The target is a SnoaL-like domain from Candidatus Nitrosocosmicus franklandus: MARDYLSDNFSYVSPVNSFDNPESYLKYFERQYQIRGLTKLDFKKVFTEEKDVCILQEYDSQIMCFWIKVDDNEKINSIRAILDPRPFMQPK

The starting design is an 83-residue minibinder: KKEKEEARRRRRERLSAQQRAIRRFYMFQAHQQIGYVVRQMMDRAREERKGGPLSEEDEEEIEERMEEMLDEAEDAADELLDR

Modelled complex:
Amino acid sequence: MARDYLSDNFSYVSPVNSFDNPESYLKYFERQYQIRGLTKLDFKKVFTEEKDVCILQEYDSQIMCFWIKVDDNEKINSIRAILDPRPFMQPK
Amino acid sequence: KKEKEEARRRRRERLSAQQRAIRRFYMFQAHQQIGYVVRQMMDRAREERKGGPLSEEDEEEIEERMEEMLDEAEDAADELLDR
């Protein structure tokens, strides 16, 4: 279950939105799957420094970078997404 | 396929903290997508039964397909780390 991967104090921040809990994040991305479909899980590039990991992915022809942090219990406790917000803010 | 699962476990034990974080994020995203697919399969099965409950056969088939997708995701995560 995806929820088991997230800490209780998990947060998500992007140029489009932010969430301070895991349930809001999971609900948002489930809706994105309904709207845009699934994506191939292909990490184009991975950059690491000490405890920080940044992962470059492509979704719907958009390049996204996810800066993640994992806590001492190996739960993901922070995701910051770096992406161009314009496609998500303009009417379709 | 117990030997394959044990080989995966031993490989994960040798990973650095950074590699474990990469693997966890991959599997997190895989679980999100597989969870969505499983929900779609359940909804379709319910529609075929006109809103009635899933049969034991429906549930077993869906669970088996879920396990296959997770196994494929585990293999893909391991391949990612070998590069």
């Amino acid at each position: 279950m995806a929820r088991d991967y997230l800490s209780d104090n998990f947060s998500y921040v992007s140029p489009v939105n932010s969430f301070d809990n895991p349930e809001s994040y999971l609900k948002y991305f489930e809706r994105q799957y309904q709207i845009r479909g699934l994506t191939k899980l292909d990490f184009k590039k991975v950059f690491t420094e000490e405890k920080d990991v940044c992962i470059l992915q492509e979704y719907d022809s958009q390049i996204m970078c996810f800066w993640i942090k994992v806590d001492d219990n190996e739960k993901i406790n922070s995701i910051r997404a770096i992406l161009d917000p314009r496609p998500f803010m303009q009417p379709k | 396929k117990k030997e394959k699962e044990e080989a995966r476990r031993r490989r994960r034990e040798r990973l650095s903290a950074q590699q474990r974080a990469i693997r966890r994020f991959y599997m997190f995203q895989a679980h999100q997508q597989i969870g969505y697919v499983v929900r779609q399969m359940m909804d379709r099965a319910r529609e075929e039964r006109k809103g009635g409950p899933l049969s034991e056969e429906d549930e077993e088939e869906i669970e088996e397909r879920m396990e296959e997708m997770l196994d494929e995701a585990e293999d893909a995560a391991d391949e990612l780390l070998d590069r």

The binder lays its second helix across a site built from helices, strands and loops. On the target, F43, V53, I55 and I68 form a hydrophobic patch, A2, Y5 and Y25 line a neighboring surface, and Y33, L38 and E30 lie farther along. All structures and binding effects described here are predicted by computation, not measured in a lab.

Q: Binder I22 packs against target F43, V46 and V53, binder Y26 against target L41 and F43, and binder Y36 against target Y33, Q34 and L38. What does I22N+Y26R+Y36L do?

A: Predicted binding is greatly reduced, and no reliable pose emerges. Placing polar groups against hydrophobic surface while removing aromatic rings probably costs too much, though the effects cannot be separated. The starting sequence remains the working design.

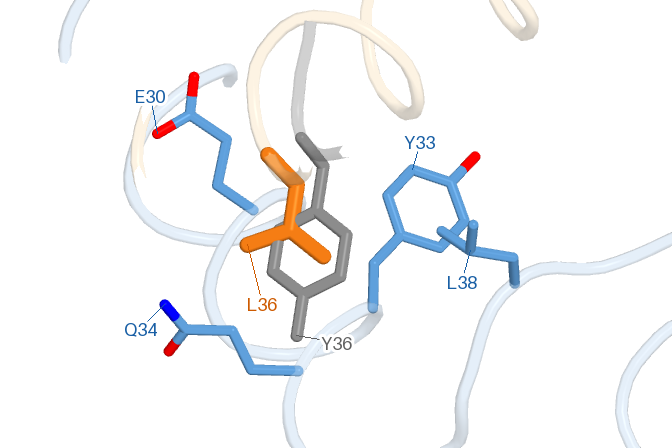
Y36L near target E30, Y33, Q34 and L38, with the old side chain gray, the new one orange and target residues blue. Dashes in these pictures mark polar contacts in a single prediction; a bond that most other predictions lack is treated as absent in the text.

Q: What about H31M+Q33L? Binder H31 hydrogen-bonds to target Y5, and binder Q33 to the backbone of target T39.

A: Predicted binding is much weaker. Both replacements keep some packing, but neither makes the hydrogen bond, which may leave the target's polar groups poorly satisfied.

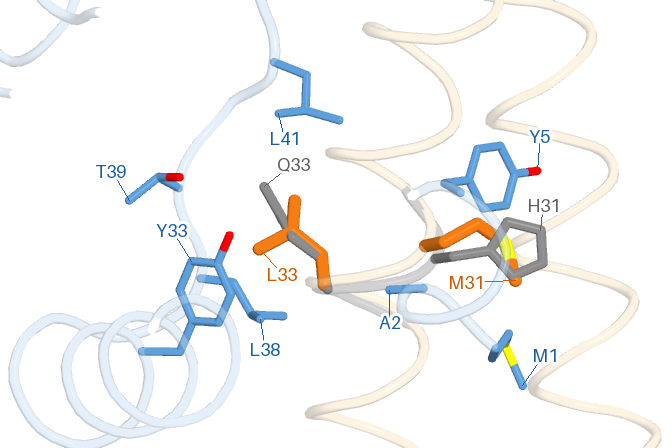
H31M and Q33L with target M1, A2, Y5, Y33, L38, T39 and L41.

Q: Binder Q33 also packs against target Y33, L38 and L41, while binder R39 forms a salt bridge with target E30. How does Q33A+R39E fare?

A: It is expected to reduce affinity sharply, and the binder has no dependable placement. Alanine cannot make glutamine's hydrogen bond, and glutamate would probably repel target E30.

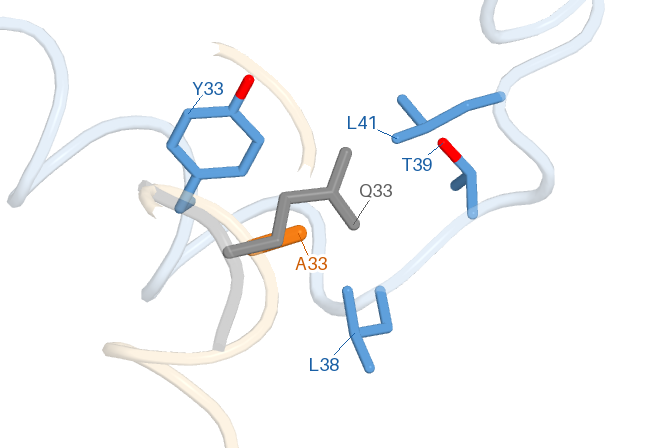
Q33A beside target Y33, L38, T39 and L41.

Q: Target E74 forms a salt bridge with binder R20 and a backbone hydrogen bond with binder R24, which also rests on target Y5. What follows from R20N+R24Y?

A: Predicted binding is reduced. Binder N20 makes no lasting contact, and binder Y24 packs on target Y5 and I76. That packing apparently does not make up for the lost polar links.

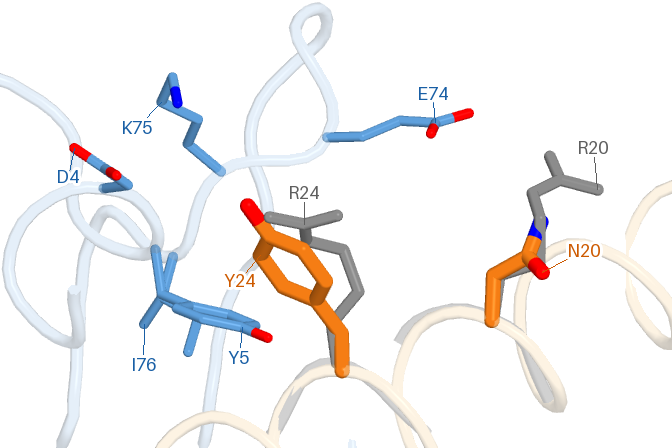
R20N and R24Y near target Y5, E74, K75 and I76.

Q: Next to R24, binder F25 reaches target F43, I55, F66, I68 and I79. What happens with R24L+F25V?

A: Predicted binding is improved, and this becomes the working design. Binder L24 packs on target Y5, V70, E74 and K75, and binder V25 on target F43, V53 and I68. Binder Q29 also gains target F43, although binder Q18 loses its hydrogen bonds. Smaller aliphatic side chains may let the helix seat more comfortably, but either substitution could be responsible.

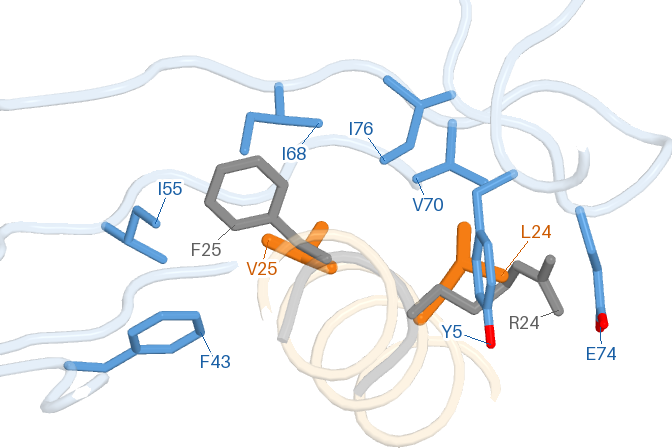
R24L and F25V among target Y5, F43, I55, I68, V70, E74 and I76.

Q: Binder L24 sits by target Y5 and V70, binder F28 against target A2, Y5, L6, Y25, L26 and I76, and binder L80 on target F43. What does L24F+F28L+L80W bring?

A: Predicted binding is far weaker, and the pose shifts. Binder F24 takes over much of the surface F28 held, binder L28 moves to target Y25 and F29, and binder W80 adds target V46. Binder V25 loses target V53 and I68, suggesting that the new ring at 24 pulls the helix out of register.

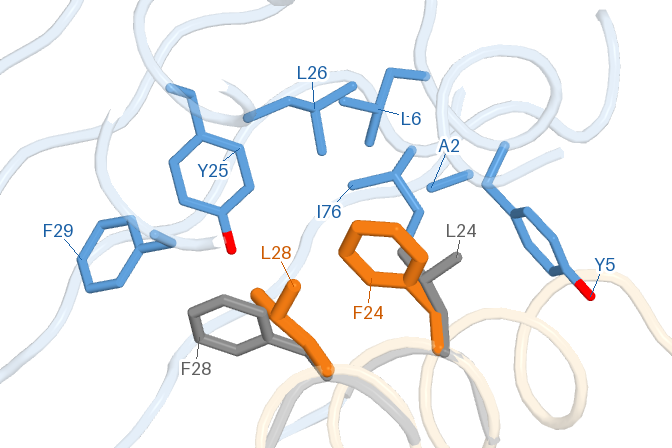
L24F and F28L near target A2, Y5, Y25, F29 and I76, with the old binder laid onto the new pose.

Q: Binder V25 touches target F43, V53 and I68, and F28 lies against target Y5 and Y25. How does V25L+F28Y compare?

A: The pair is expected to reduce affinity greatly. Yet binder L25 adds target I55 and I76, and binder Y28 hydrogen-bonds to target Y25. The contacts do not explain the loss, though crowding is possible.

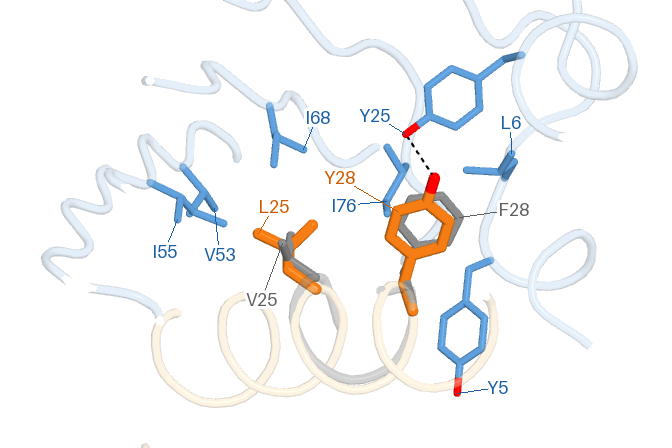
V25L and F28Y with target Y5, Y25, V53, I55, I68 and I76.

Q: Binder Q18 rests on target T48, while binder F28 and H31 both cover target A2 and Y5. What is the effect of Q18L+F28Q+H31N?

A: Predicted binding is severely reduced, with no trustworthy pose. Removing both rings from the same surface may be the cause, but no substitution is isolated.

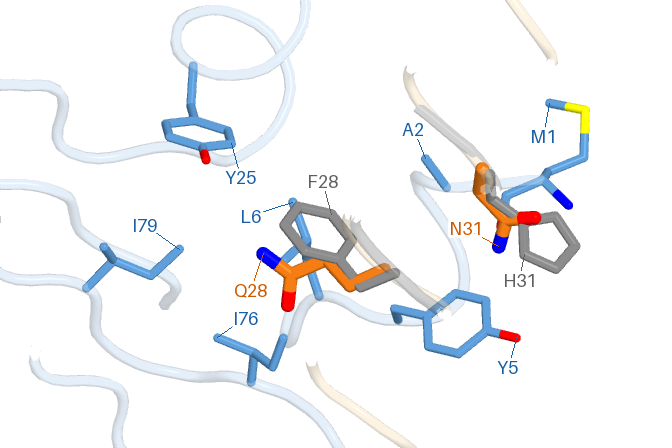
F28Q and H31N near target M1, A2, Y5 and Y25, with the variant laid onto the earlier design's pose.

Q: Binder A21 only grazes target V53 and V70, and binder Q32 lies against target A2, L26 and Y33. What comes of A21L+Q32M?

A: Predicted binding is stronger, and both substitutions join the working design. Binder L21 reaches target K51 and V70, while binder M32 keeps glutamine's partners and adds target Y25 and F29. Each plausibly fills spare hydrophobic space, and methionine avoids burying an amide that had no hydrogen bond to the target.

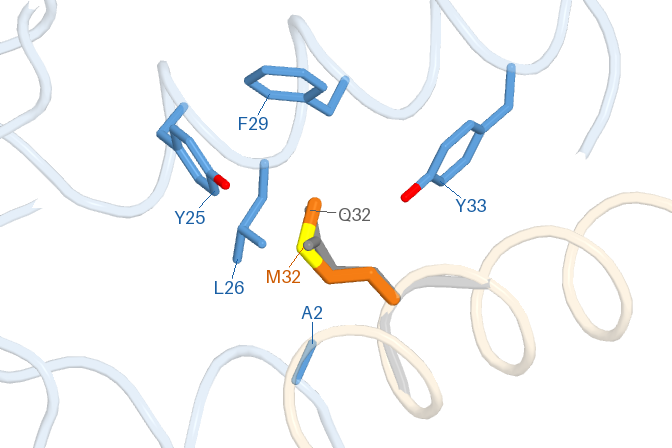
Q32M among target A2, Y25, L26, F29 and Y33.

Q: What about F28D+Q40V? Binder F28 now packs on target A2, Y5, L6, Y25 and I76, while binder Q40 just brushes target Q34.

A: Predicted binding is essentially unchanged, so the working design stays. Binder D28 retains only target Y5 and I76, and binder V40 has no stable partner. The phenyl ring seems to matter less than its contacts suggest.

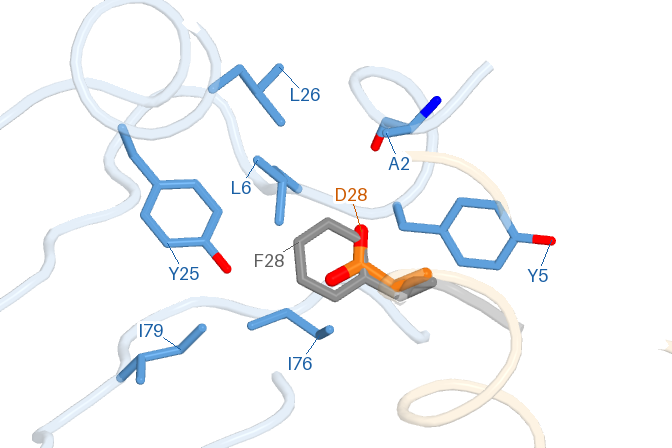
F28D near target A2, Y5, L6, Y25 and I76.

Q: Binder Y26 covers target L41 and F43, and binder R39 pairs with target E30. Where does Y26L+R39Y lead?

A: To much weaker predicted binding. Binder L26 keeps only target F43, and binder Y39 hardly reaches target E30. The missing salt bridge is a plausible cause, along with thinner packing on target L41.

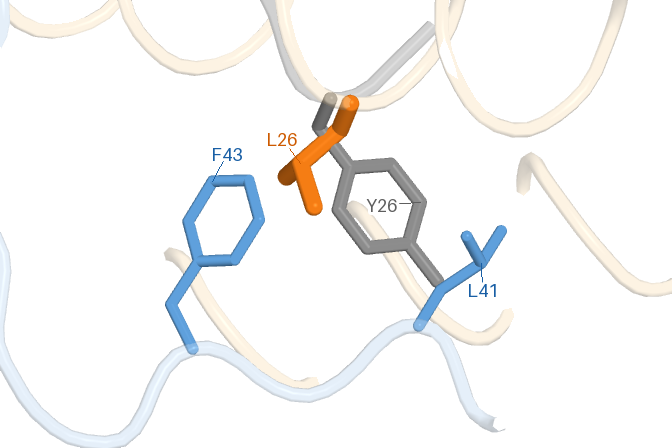
Y26L beside target L41 and F43.

Q: And L21V+Y26L, which alters the same tyrosine along with the binder leucine that meets target K51 and V70?

A: Predicted binding is about the same, and neither substitution is kept. Binder V21 packs on target V53 and V70, and binder L26 holds both target L41 and F43. Leucine is tolerated at 26 here, which points to R39Y as the likelier problem in the previous design.

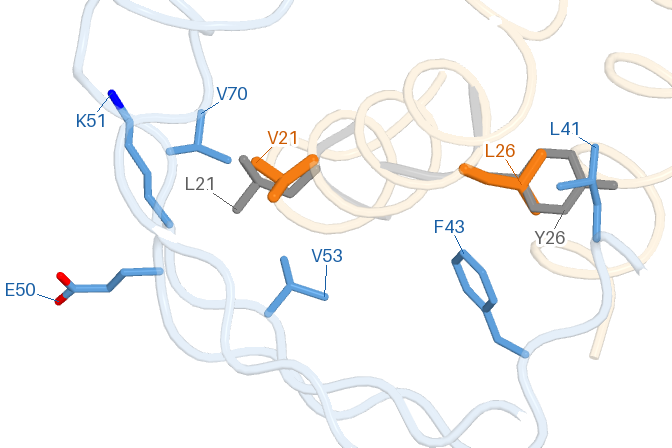
L21V and Y26L with target L41, F43, K51, V53 and V70.

Q: Binder L21 contacts target K51 and V70, binder V25 the hydrophobic patch, and binder R39 target E30. What does L21A+V25L+R39M do?

A: It is expected to reduce affinity substantially. Binder A21 scarcely touches target V53, binder L25 trades target I55 for I76, and binder M39 meets target E30 without a charge. Any could contribute, as both V25L and the loss of R39 have accompanied large drops before.

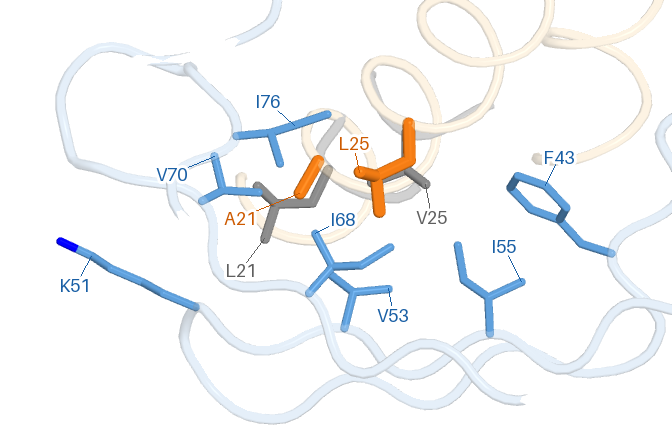
L21A and V25L near target F43, K51, V53, I55, V70 and I76.

Q: Binder V25 packs on target F43, V53, I55 and I68, and binder F28 on the surface around target Y5. How does V25A+F28G turn out?

A: Predicted binding is largely unchanged, and the working design stands. Both new residues make only glancing contact. The lost packing has no clear cost, perhaps because the rest of the helix holds the interface together.

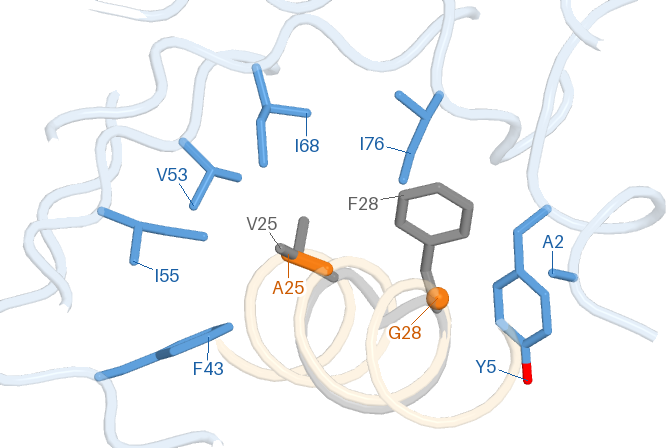
V25A and F28G near target A2, Y5, F43, V53, I55 and I68.

Q: Binder F28 packs around target A2 and Y25 without hydrogen bonding, while binder S55 and D78 have no steady contact with the target. What about F28H+S55T+D78N?

A: This is expected to enhance affinity, and all three enter the working design. Binder H28 preserves the packing and hydrogen-bonds to target Y25 and the backbone of target A2. A compact polar ring plausibly suits this spot. Binder T55 and N78 remain off the interface, but their contribution cannot be excluded.

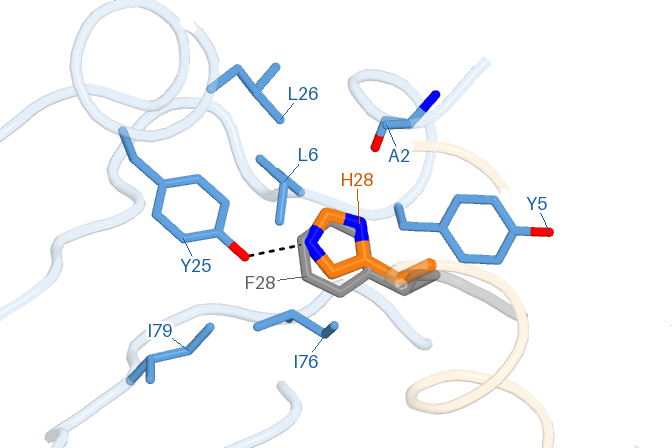
F28H among target A2, Y5, L6, Y25 and I76.

Q: Binder Q18 and Q40 now just skim target T48 and Q34, respectively. What does Q18S+Q40M change?

A: Predicted binding stays about level, so neither is adopted. Binder S18 hydrogen-bonds to target T48, and binder M40 finds no regular partner. A bond at the rim may gain little over bonding to water.

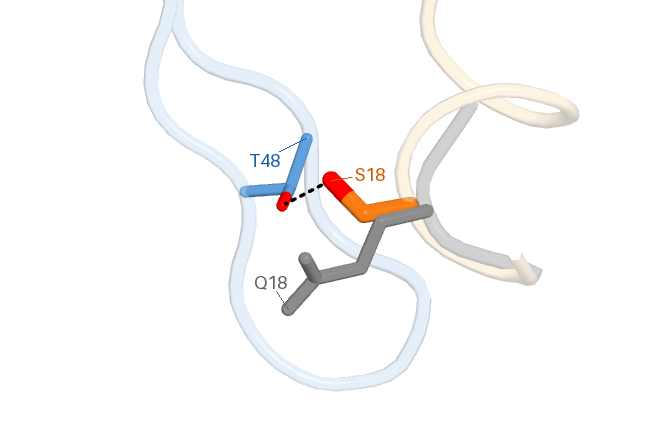
Q18S beside target T48.

Q: What happens with E5R+Q18S+A77V, where binder Q18 skims target T48 and binder E5 and A77 lie off the interface?

A: Predicted binding is again roughly unchanged, and the working design stays. The serine's hydrogen bond to target T48 returns, while binder R5 and V77 make no persistent contact. This supports a minor role for that bond.

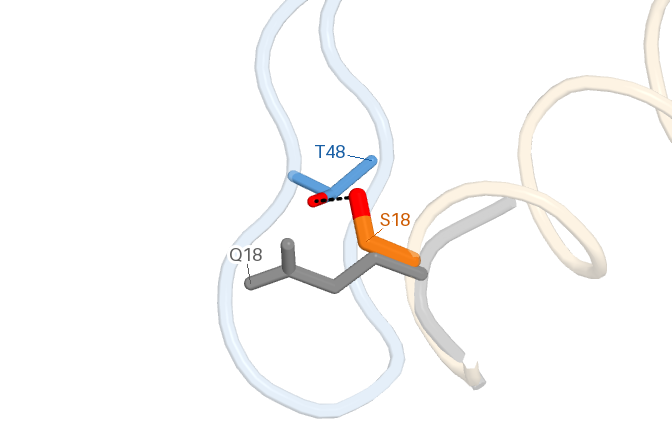
Q18S next to target T48.

Q: Binder M27 packs on target Y5, and binder H31 hydrogen-bonds to target Y5 and the backbone of target M1. How does M27W+H31I do?

A: Predicted binding is weaker. Both replacements keep the same packing partners, but the hydrogen bonds vanish and binder H28 loses its packing on target Y25. The missing histidine is a likely cause, though tryptophan's bulk may contribute.

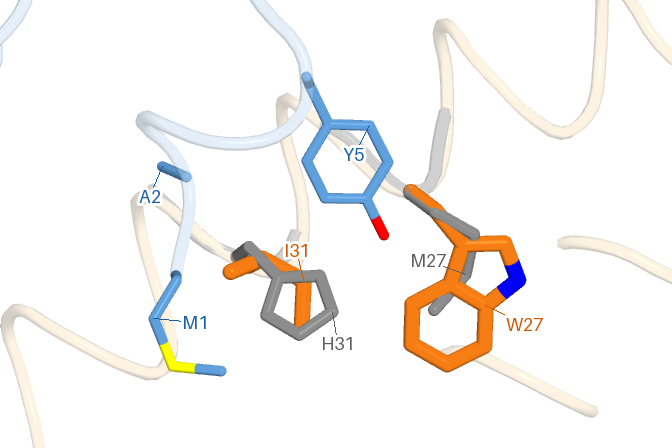
M27W and H31I with target M1, A2 and Y5.

The best design carries A21L+R24L+F25V+F28H+Q32M+S55T+D78N. Its modelled interface is confident, and its predicted binding is far stronger than that of the start.

Its sequence is: KKEKEEARRRRRERLSAQQRLIRLVYMHQAHMQIGYVVRQMMDRAREERKGGPLTEEDEEEIEERMEEMLDEAEDAANELLDR

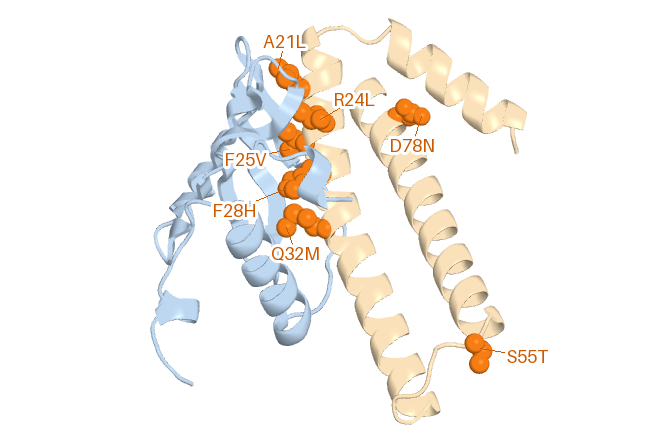
The final complex, with the target pale blue, the binder pale orange and side chains that differ from the start as orange spheres.

For this target, the predictions favor a helix with well-sized aliphatic side chains: leucine or valine at binder 21 by target V70, leucine at 24 by target Y5, something small at 25 on the hydrophobic patch, and methionine at 32 among target Y25, F29 and Y33. Binder I22, Y26 and Y36 supply further packing, with leucine tolerated at 26 in one setting. Histidine is favored at 28, although that position can accept much smaller residues.

The predictions also favor keeping the polar anchors: binder H31 for target M1 and Y5, binder Q33 for the target T39 backbone, and binder R39 for target E30. Every design that replaces one has weaker predicted binding, though always alongside other substitutions. With the same caveat, they argue against aromatic rings at binder 24, leucine at 25, and polar replacements at 22 and 26. Changes at binder 18 and 40, on the rim, offer little predicted gain.